# Side-chain replacements in a minibinder against an Azospirillum VapC toxin

The site posed a problem of mixed chemistry: a binder had to cover a helical surface rich in alanine while also accommodating the charged side chains and exposed backbone groups around it. The target was a type II toxin-antitoxin system VapC family toxin from Azospirillum, and the binder was a 67-residue miniprotein. All structures and binding effects described here were computed, not measured.

Target sequence: MTTFFDTNALIYLLDKQSPYHASSMNELQKCKAMGPVVVCDMVYCEFSVGMESKEAVDAAISAYAFERFRGSDEALVRAGAAFRRYKDFVREERRKQNAPPVSEEERRKVLPDFIVGAIAEAEECPLVTRDKTHYEKWFAVLKLILLQKSC

Starting binder sequence: SLDERYARMNLDELIEALRELADANPDDPDHRKVYEPFSDAAEMNGGRMSDKQMDAARKTLRVFSRR

Structure prediction before any mutation:
């Protein structure tokens, strides 16, 4: 069984000071016993923000034995459709509350989550994450593996 | 050659070589960021790595030793 990691789950592997580090390492070990662990192109891109070169990104990913996963056109269209439903939902909720519309900049902050969630859902694979908020609401059949804070 | 030398190294030797490169380049965060994942992954796997992970360690040493 193939398992996807989102960007924060991947970052926590490198961050021994994170309260999620131990949980992320444990989930990696468990998931590797069940099959490949993968990161999609959006996760690769976001992970690269903390690195100085492609070679460093690739080395870190390869050290943990992650594989790259290219999302399908179907998954990307699904991401777009789900993001449109999210935007319509937020607009309606703000209208009901007589609140101003959410800015375009603020809405764009969550689009990467929709891409990651749609790819994992289309492949019928679980996704490791710290934060289920948007995944759970917008991807009804996506299985989530939640990281736990260490005590 | 360095390539032939890295090909003969076992896991502990590869990780030690990565650590030595990171220690020799304290001002380059990438050197540190490539060493620690290999050390962590080996520890997680009881001191073992797959052939693909071993090849990744060798490639990493080749790339970062020449920078």
């Amino acid at each position: 069984m193939t398992t996807f990691f989102d960007t924060n789950a991947l970052i926590y592997l490198l961050d021994k000071q994170s309260p999620y580090h131990a949980s992320s390492m444990n989930e990696l070990q468990k998931c590797k016993a069940m099959g490949p662990v993968v990161v999609c192109d959006m996760v690769y891109c976001e992970f690269s923000v903390g690195m100085e070169s492609k070679e460093a990104v690739d080395a870190a990913i390869s050290a943990y034995a992650f594989e790259r996963f290219r999302g399908s056109d179907e998954a990307l269209v699904r991401a777009g459709a789900a993001f449109r439903r999210y935007k319509d939902f937020v607009r309606e909720e703000r209208r009901k509350q007589n609140a101003p519309p959410v800015s375009e900049e603020e809405r764009r902050k969550v689009l990467p989550d929709f891409i990651v969630g749609a790819i994992a859902e289309a492949e019928e694979c679980p996704l490791v994450t710290r934060d289920k908020t948007h995944y759970e609401k917008w991807f009804a059949v996506l299985k989530l593996i939640l990281l736990q804070k260490s005590c | 050659s360095l390539d032939e030398r890295y090909a003969r190294m076992n896991l502990d030797e590869l990780i030690e070589a990565l650590r030595e490169l990171a220690d020799a380049n304290p001002d380059d965060p990438d050197h540190r960021k490539v060493y620690e994942p290999f050390s962590d992954a080996a520890e997680m796997n009881g001191g073992r790595m797959s052939d693909k992970q071993m090849d990744a360690a060798r490639k990493t040493l080749r790339v970062f030793s020449r920078r």

The binder met the target through its third and fourth helices and the loop that followed. Each mutant carried one replacement and was compared with the baseline, the best design up to that point.

## 1. V34L

Binder V34, in helix 3, rested against target A56 and A59. Engineered into the baseline, V34L loosened predicted binding and was discarded. Leucine kept A56 but lost A59, suggesting that a side chain branching farther from the backbone fitted this alanine surface less well.

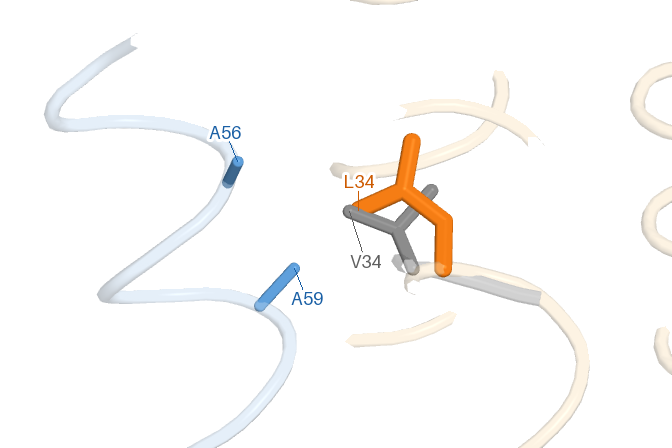
V34L beside target A56 and A59, with the old side chain gray, the new one orange and target residues blue. These views use one predicted model apiece and draw its polar contacts as dashes; the text counts only contacts that most of the models share.

## 2. N45E

Binder N45, in helix 3, had no persistent contact with the target. The prediction for N45E was improved binding, and this mutant became the baseline. Glutamate formed a salt bridge with target K32, and binder A41 gained contact with target Y64. The longer polar side chain probably brought the lysine within reach.

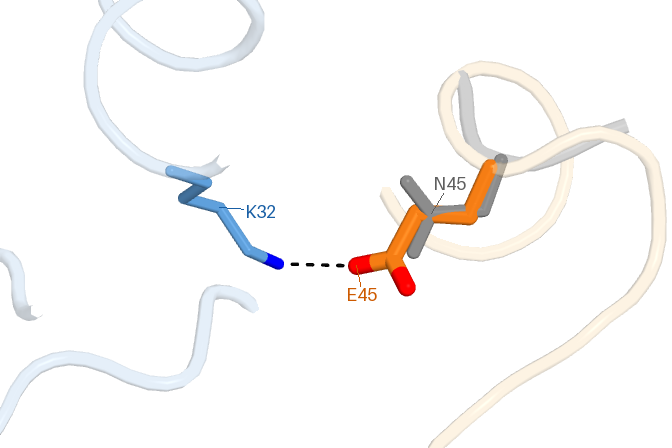
N45E with target K32.

## 3. M44R

Binder M44, in helix 3, lay against target M25, L28 and Q29, with a backbone-mediated hydrogen bond to Q29. M44R made predicted binding weaker and was not kept. Arginine retained M25 and hydrogen-bonded to target H21, but lost L28 and Q29. Binder D40 also gained contact with target K16 and a hydrogen bond to Y64. These additions apparently did not repay the loss of methionine's fit in a largely nonpolar patch.

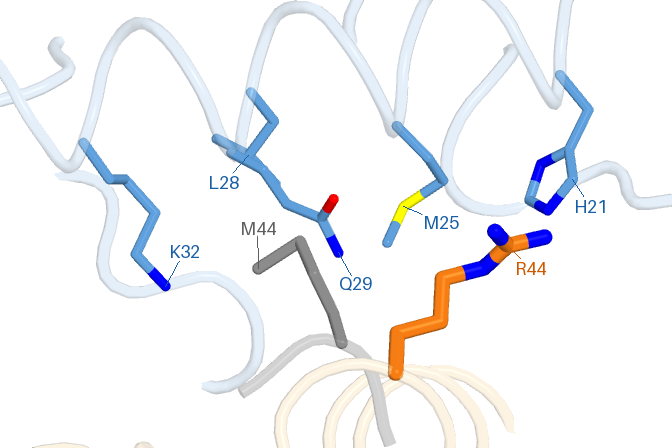
M44R among target H21, M25, L28, Q29 and K32.

## 4. Q53E

Binder Q53, in helix 4, hydrogen-bonded to the backbone of target A63 and touched A65. Predicted binding after Q53E was much weaker, and glutamine stayed. The mutant could not be placed reliably on the target, so its contacts were unknown. A glutamine amide can donate a hydrogen bond to a backbone carbonyl and a charged glutamate cannot, which plausibly accounted for the loss.

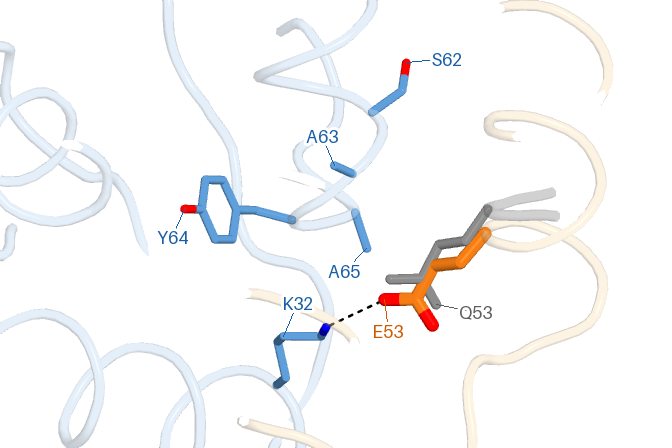
Q53E with target K32, S62, A63, Y64 and A65.

## 5. P37A

Binder P37, in helix 3, contacted target L14, A60 and Y64. Introduced into the baseline, P37A produced a gain in predicted binding and was carried forward. Alanine kept A60 and Y64 but lost L14, so the contacts did not explain the gain. Restoring the backbone NH that proline lacks may have favored the helix at this position.

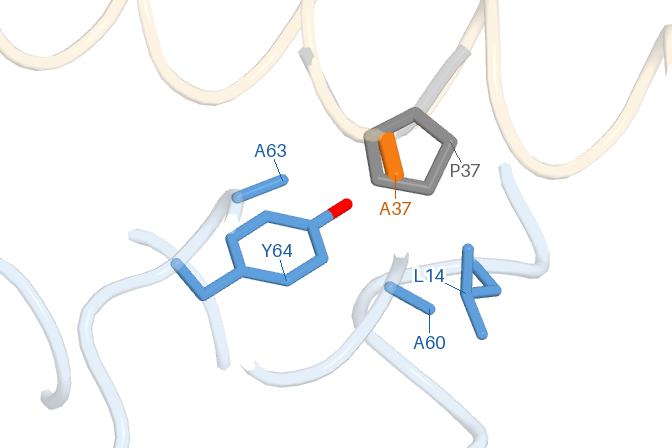
P37A with target L14, A60, A63 and Y64.

## 6. V34I

Binder V34 sat on target A56 and A59. Engineered into the baseline, V34I roughly preserved predicted binding, and valine was retained. Isoleucine held both alanines and added target A60, while binder D30 gained contact with target M51 and lost a hydrogen bond to the S53 backbone. Isoleucine, unlike leucine, shares valine's branching at the beta carbon, which may be why it was tolerated.

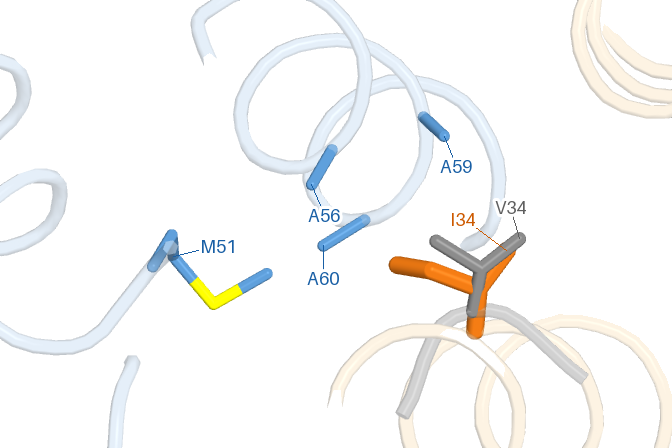
V34I with target M51, A56, A59 and A60.

## 7. E36P

Binder E36, in helix 3, made no lasting contact with the target. The prediction for E36P was essentially unchanged binding, and the baseline stood. Proline only grazed target Y64. Its tolerance here suggested that any cost of proline in this helix depended on position.

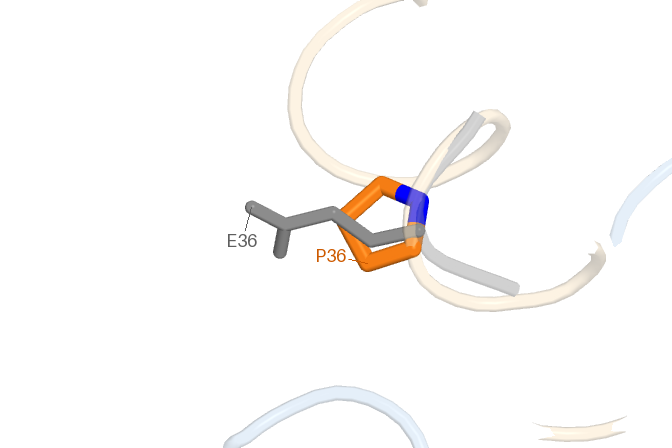
E36P, with no target residue near enough to be drawn.

## 8. K33E

Binder K33, in helix 3, hydrogen-bonded to the backbone of target G50 and lay against M51. K33E made predicted binding far weaker and was dropped. Glutamate kept M51, and binder D40 gained contact with target K16, but the bond to G50 disappeared. The likely cause was the exchange of a positive donor for a negative group facing a backbone carbonyl.

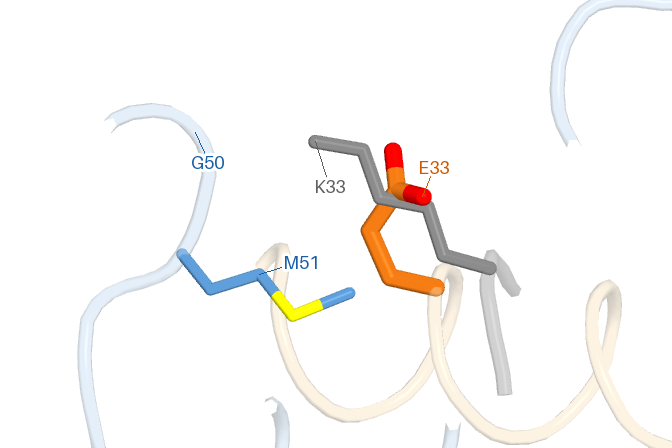
K33E with target G50 and M51.

## 9. E45Q

Binder E45 formed a salt bridge with target K32. Predicted binding after E45Q was about the same, and glutamate remained. Glutamine made only marginal contact with K32. The charge therefore seemed dispensable when the side chain kept its length and polarity, consistent with the shorter asparagine having done less well.

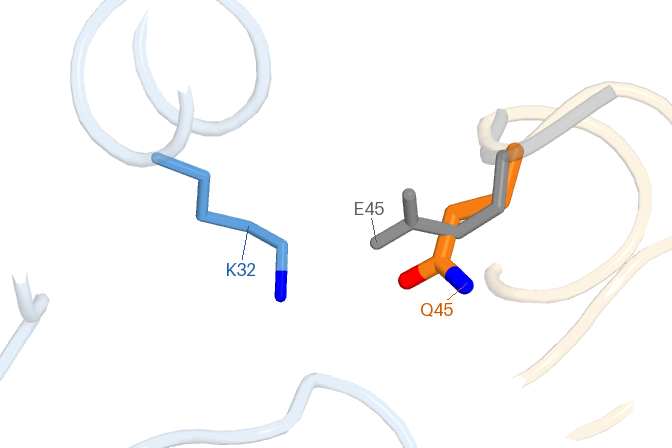
E45Q with target K32.

## 10. E45L

Binder E45 was again paired with target K32 in the baseline. Introducing E45L produced a large loss in predicted binding, and the mutant was set aside. Leucine found no stable partner on the target. A branched hydrocarbon offers nothing to a lysine's charged tip and was probably poorly suited to this polar setting.

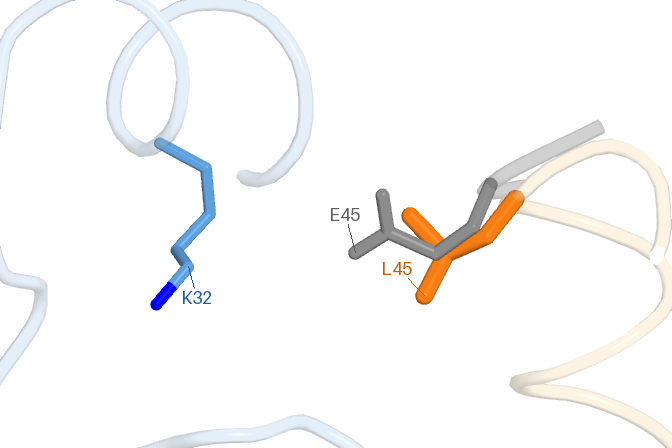
E45L with target K32.

## 11. E45M

This replacement also removed the carboxylate with which binder E45 engaged target K32. Engineered into the baseline, E45M loosened predicted binding and was not adopted. Methionine brushed K32 only lightly, as glutamine had, so contacts alone did not separate them. The series suggested a need for both reach and polarity, with flexible methionine less costly than leucine.

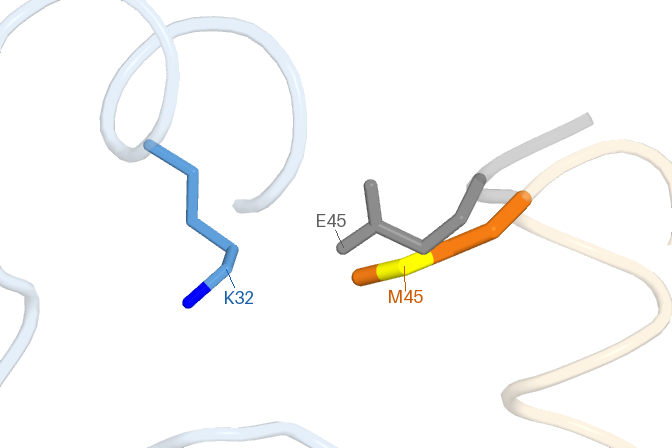
E45M with target K32.

## 12. Q53N

Binder Q53 bonded to the target A63 backbone and rested on A65. The prediction for Q53N was sharply weakened binding, so the baseline was kept. Asparagine merely skimmed target S62, A63 and A65, without the hydrogen bond. Binder D30 gained target M51 but lost its bond to the S53 backbone. With the Q53E result, this implied that the position needed both an amide donor and glutamine's length.

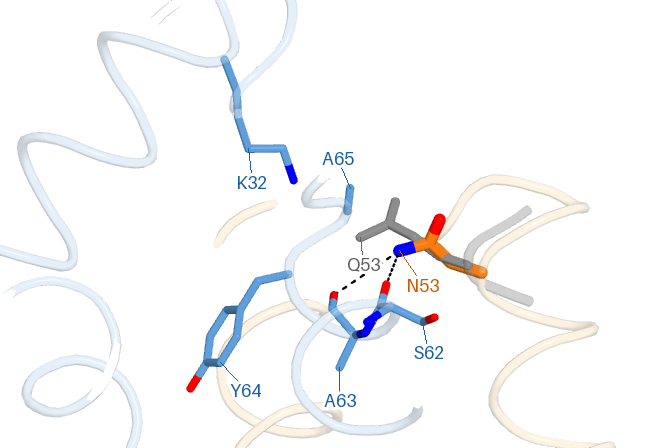
Q53N with target K32, S62, A63, Y64 and A65.

## 13. D40K

Binder D40, in helix 3, formed a salt bridge with target K16. D40K made no appreciable difference to predicted binding, and aspartate stayed. The new lysine lay against K16 with no salt bridge. Tolerance of a charge reversal suggested that this pair contributed little overall, perhaps because solvent screened it.

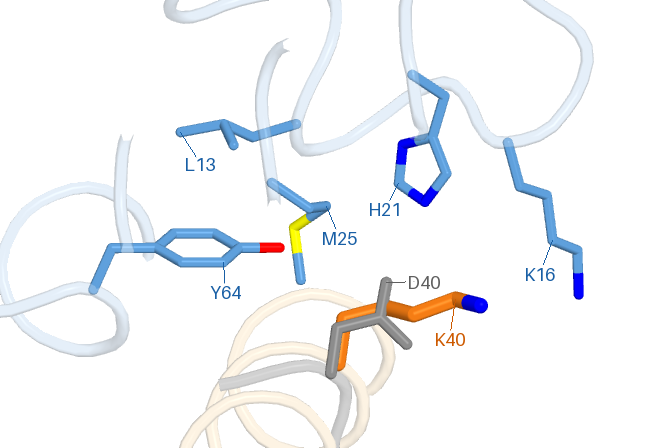
D40K among target L13, K16, H21, M25 and Y64.

## 14. D30E

Binder D30, in helix 3, hydrogen-bonded to the backbone of target E52 and S53 and contacted E52 and A56. Predicted binding after D30E was stronger, and the mutant became the baseline. Glutamate preserved these interactions and added a hydrogen bond to the S53 side chain. The extra methylene probably let the carboxylate reach the serine hydroxyl while still accepting bonds from the loop's backbone.

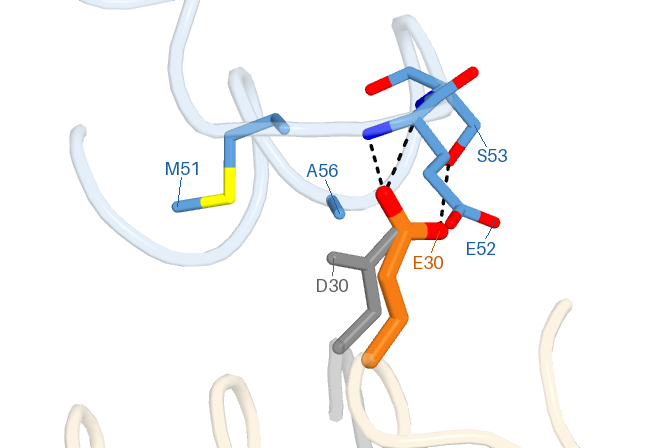
D30E with target M51, E52, S53 and A56.

## 15. D23E

Binder D23, in helix 2, lay outside the interface. Introduced into the baseline, D23E produced no clear change in predicted binding and was not retained. Glutamate likewise stayed clear of the target, so the added length presumably had no partner to reach.

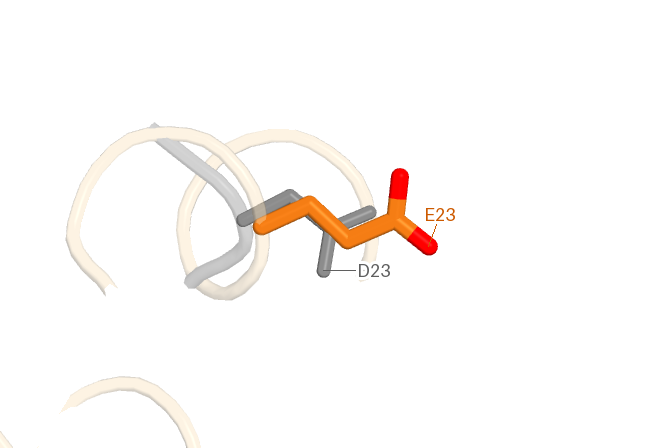
D23E, with no target residue close enough to be shown.

## 16. E30L

Binder E30 hydrogen-bonded to the target loop at E52 and S53 and touched A56. Engineered into the baseline, E30L greatly loosened predicted binding and was discarded. Leucine contacted target M51 and A56 but could form none of those bonds. Binder V34, A37 and A41 lost target A56, A60 and A63, respectively, although A37 gained Y64. The carboxylate thus appeared to help seat helix 3 as a whole.

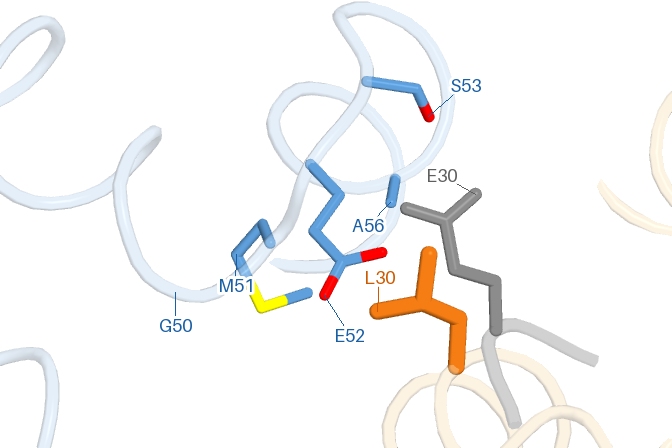
E30L with target G50, M51, E52, S53 and A56.

## 17. H31A

Binder H31, in helix 3, had no regular contact with the target. The prediction for H31A was about equal to the baseline, and histidine was left in place. Alanine did not engage the target either, and binder A37 lost contact with target A60. The imidazole ring seemed to matter little to the interface.

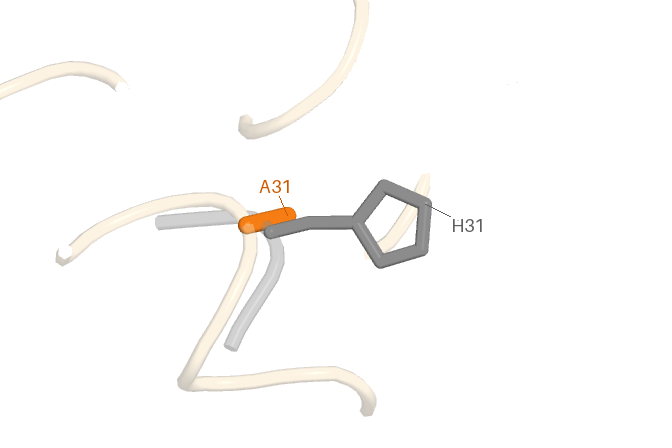
H31A, with no target residue within drawing distance.

## 18. A56L

Binder A56, in helix 4, sat against target S62. A56L made predicted binding much weaker and was rejected. Leucine still touched S62, so the contacts gave no direct explanation. The larger side chain may have crowded a spot where the two proteins approached closely.

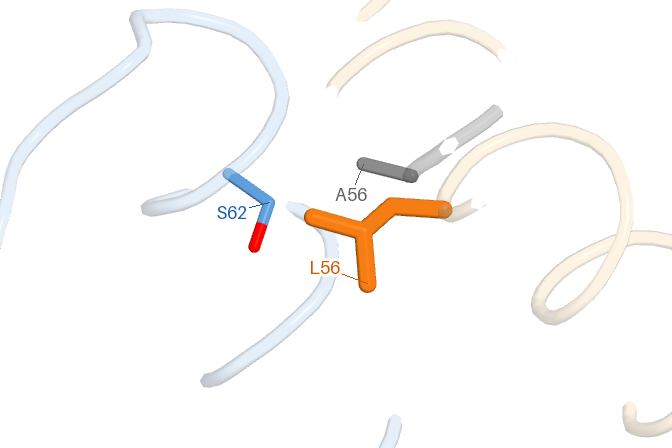
A56L with target S62.

## The final design and what the target favored

The best design was the baseline established by mutant 14, combining N45E, P37A and D30E. Its predicted binding was far better than that of the starting design, and its interface was modelled with confidence.

Final binder sequence: SLDERYARMNLDELIEALRELADANPDDPEHRKVYEAFSDAAEMEGGRMSDKQMDAARKTLRVFSRR

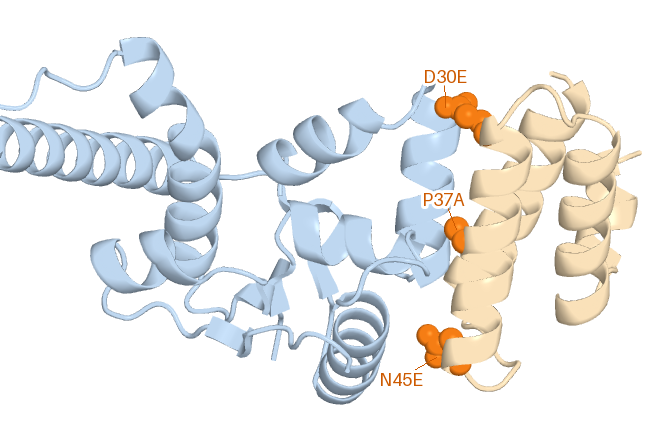
The whole final complex, with the target pale blue, the binder pale orange and side chains that differ from the start as orange spheres.

The predictions favored polar side chains matched to the target's exposed backbone. These were glutamate at binder position 30 for target E52 and S53, lysine at 33 for G50, and glutamine at 53 for A63. At binder position 45, they favored a long polar residue, glutamate or glutamine, facing target K32. The charge at binder position 40 mattered little.

Across the target's alanine-rich helix, the predictions favored compact nonpolar residues: valine or isoleucine at binder position 34, and alanine at 37 and 56. Methionine at 44 suited the patch around target M25 and L28. Binder F38, A41, T60, V63, F64 and R67 also contacted the target, but their preferences were not tested.

The predictions argued most strongly against glutamate at binder position 33 or 53, a shorter amide at 53, and leucine at 30, 45 or 56. Leucine at 34, proline at 37, arginine at 44, and asparagine or methionine at 45 were also disfavored. Overall, they favored close-fitting nonpolar residues on the helical surface, bordered by polar groups long enough to reach their partners.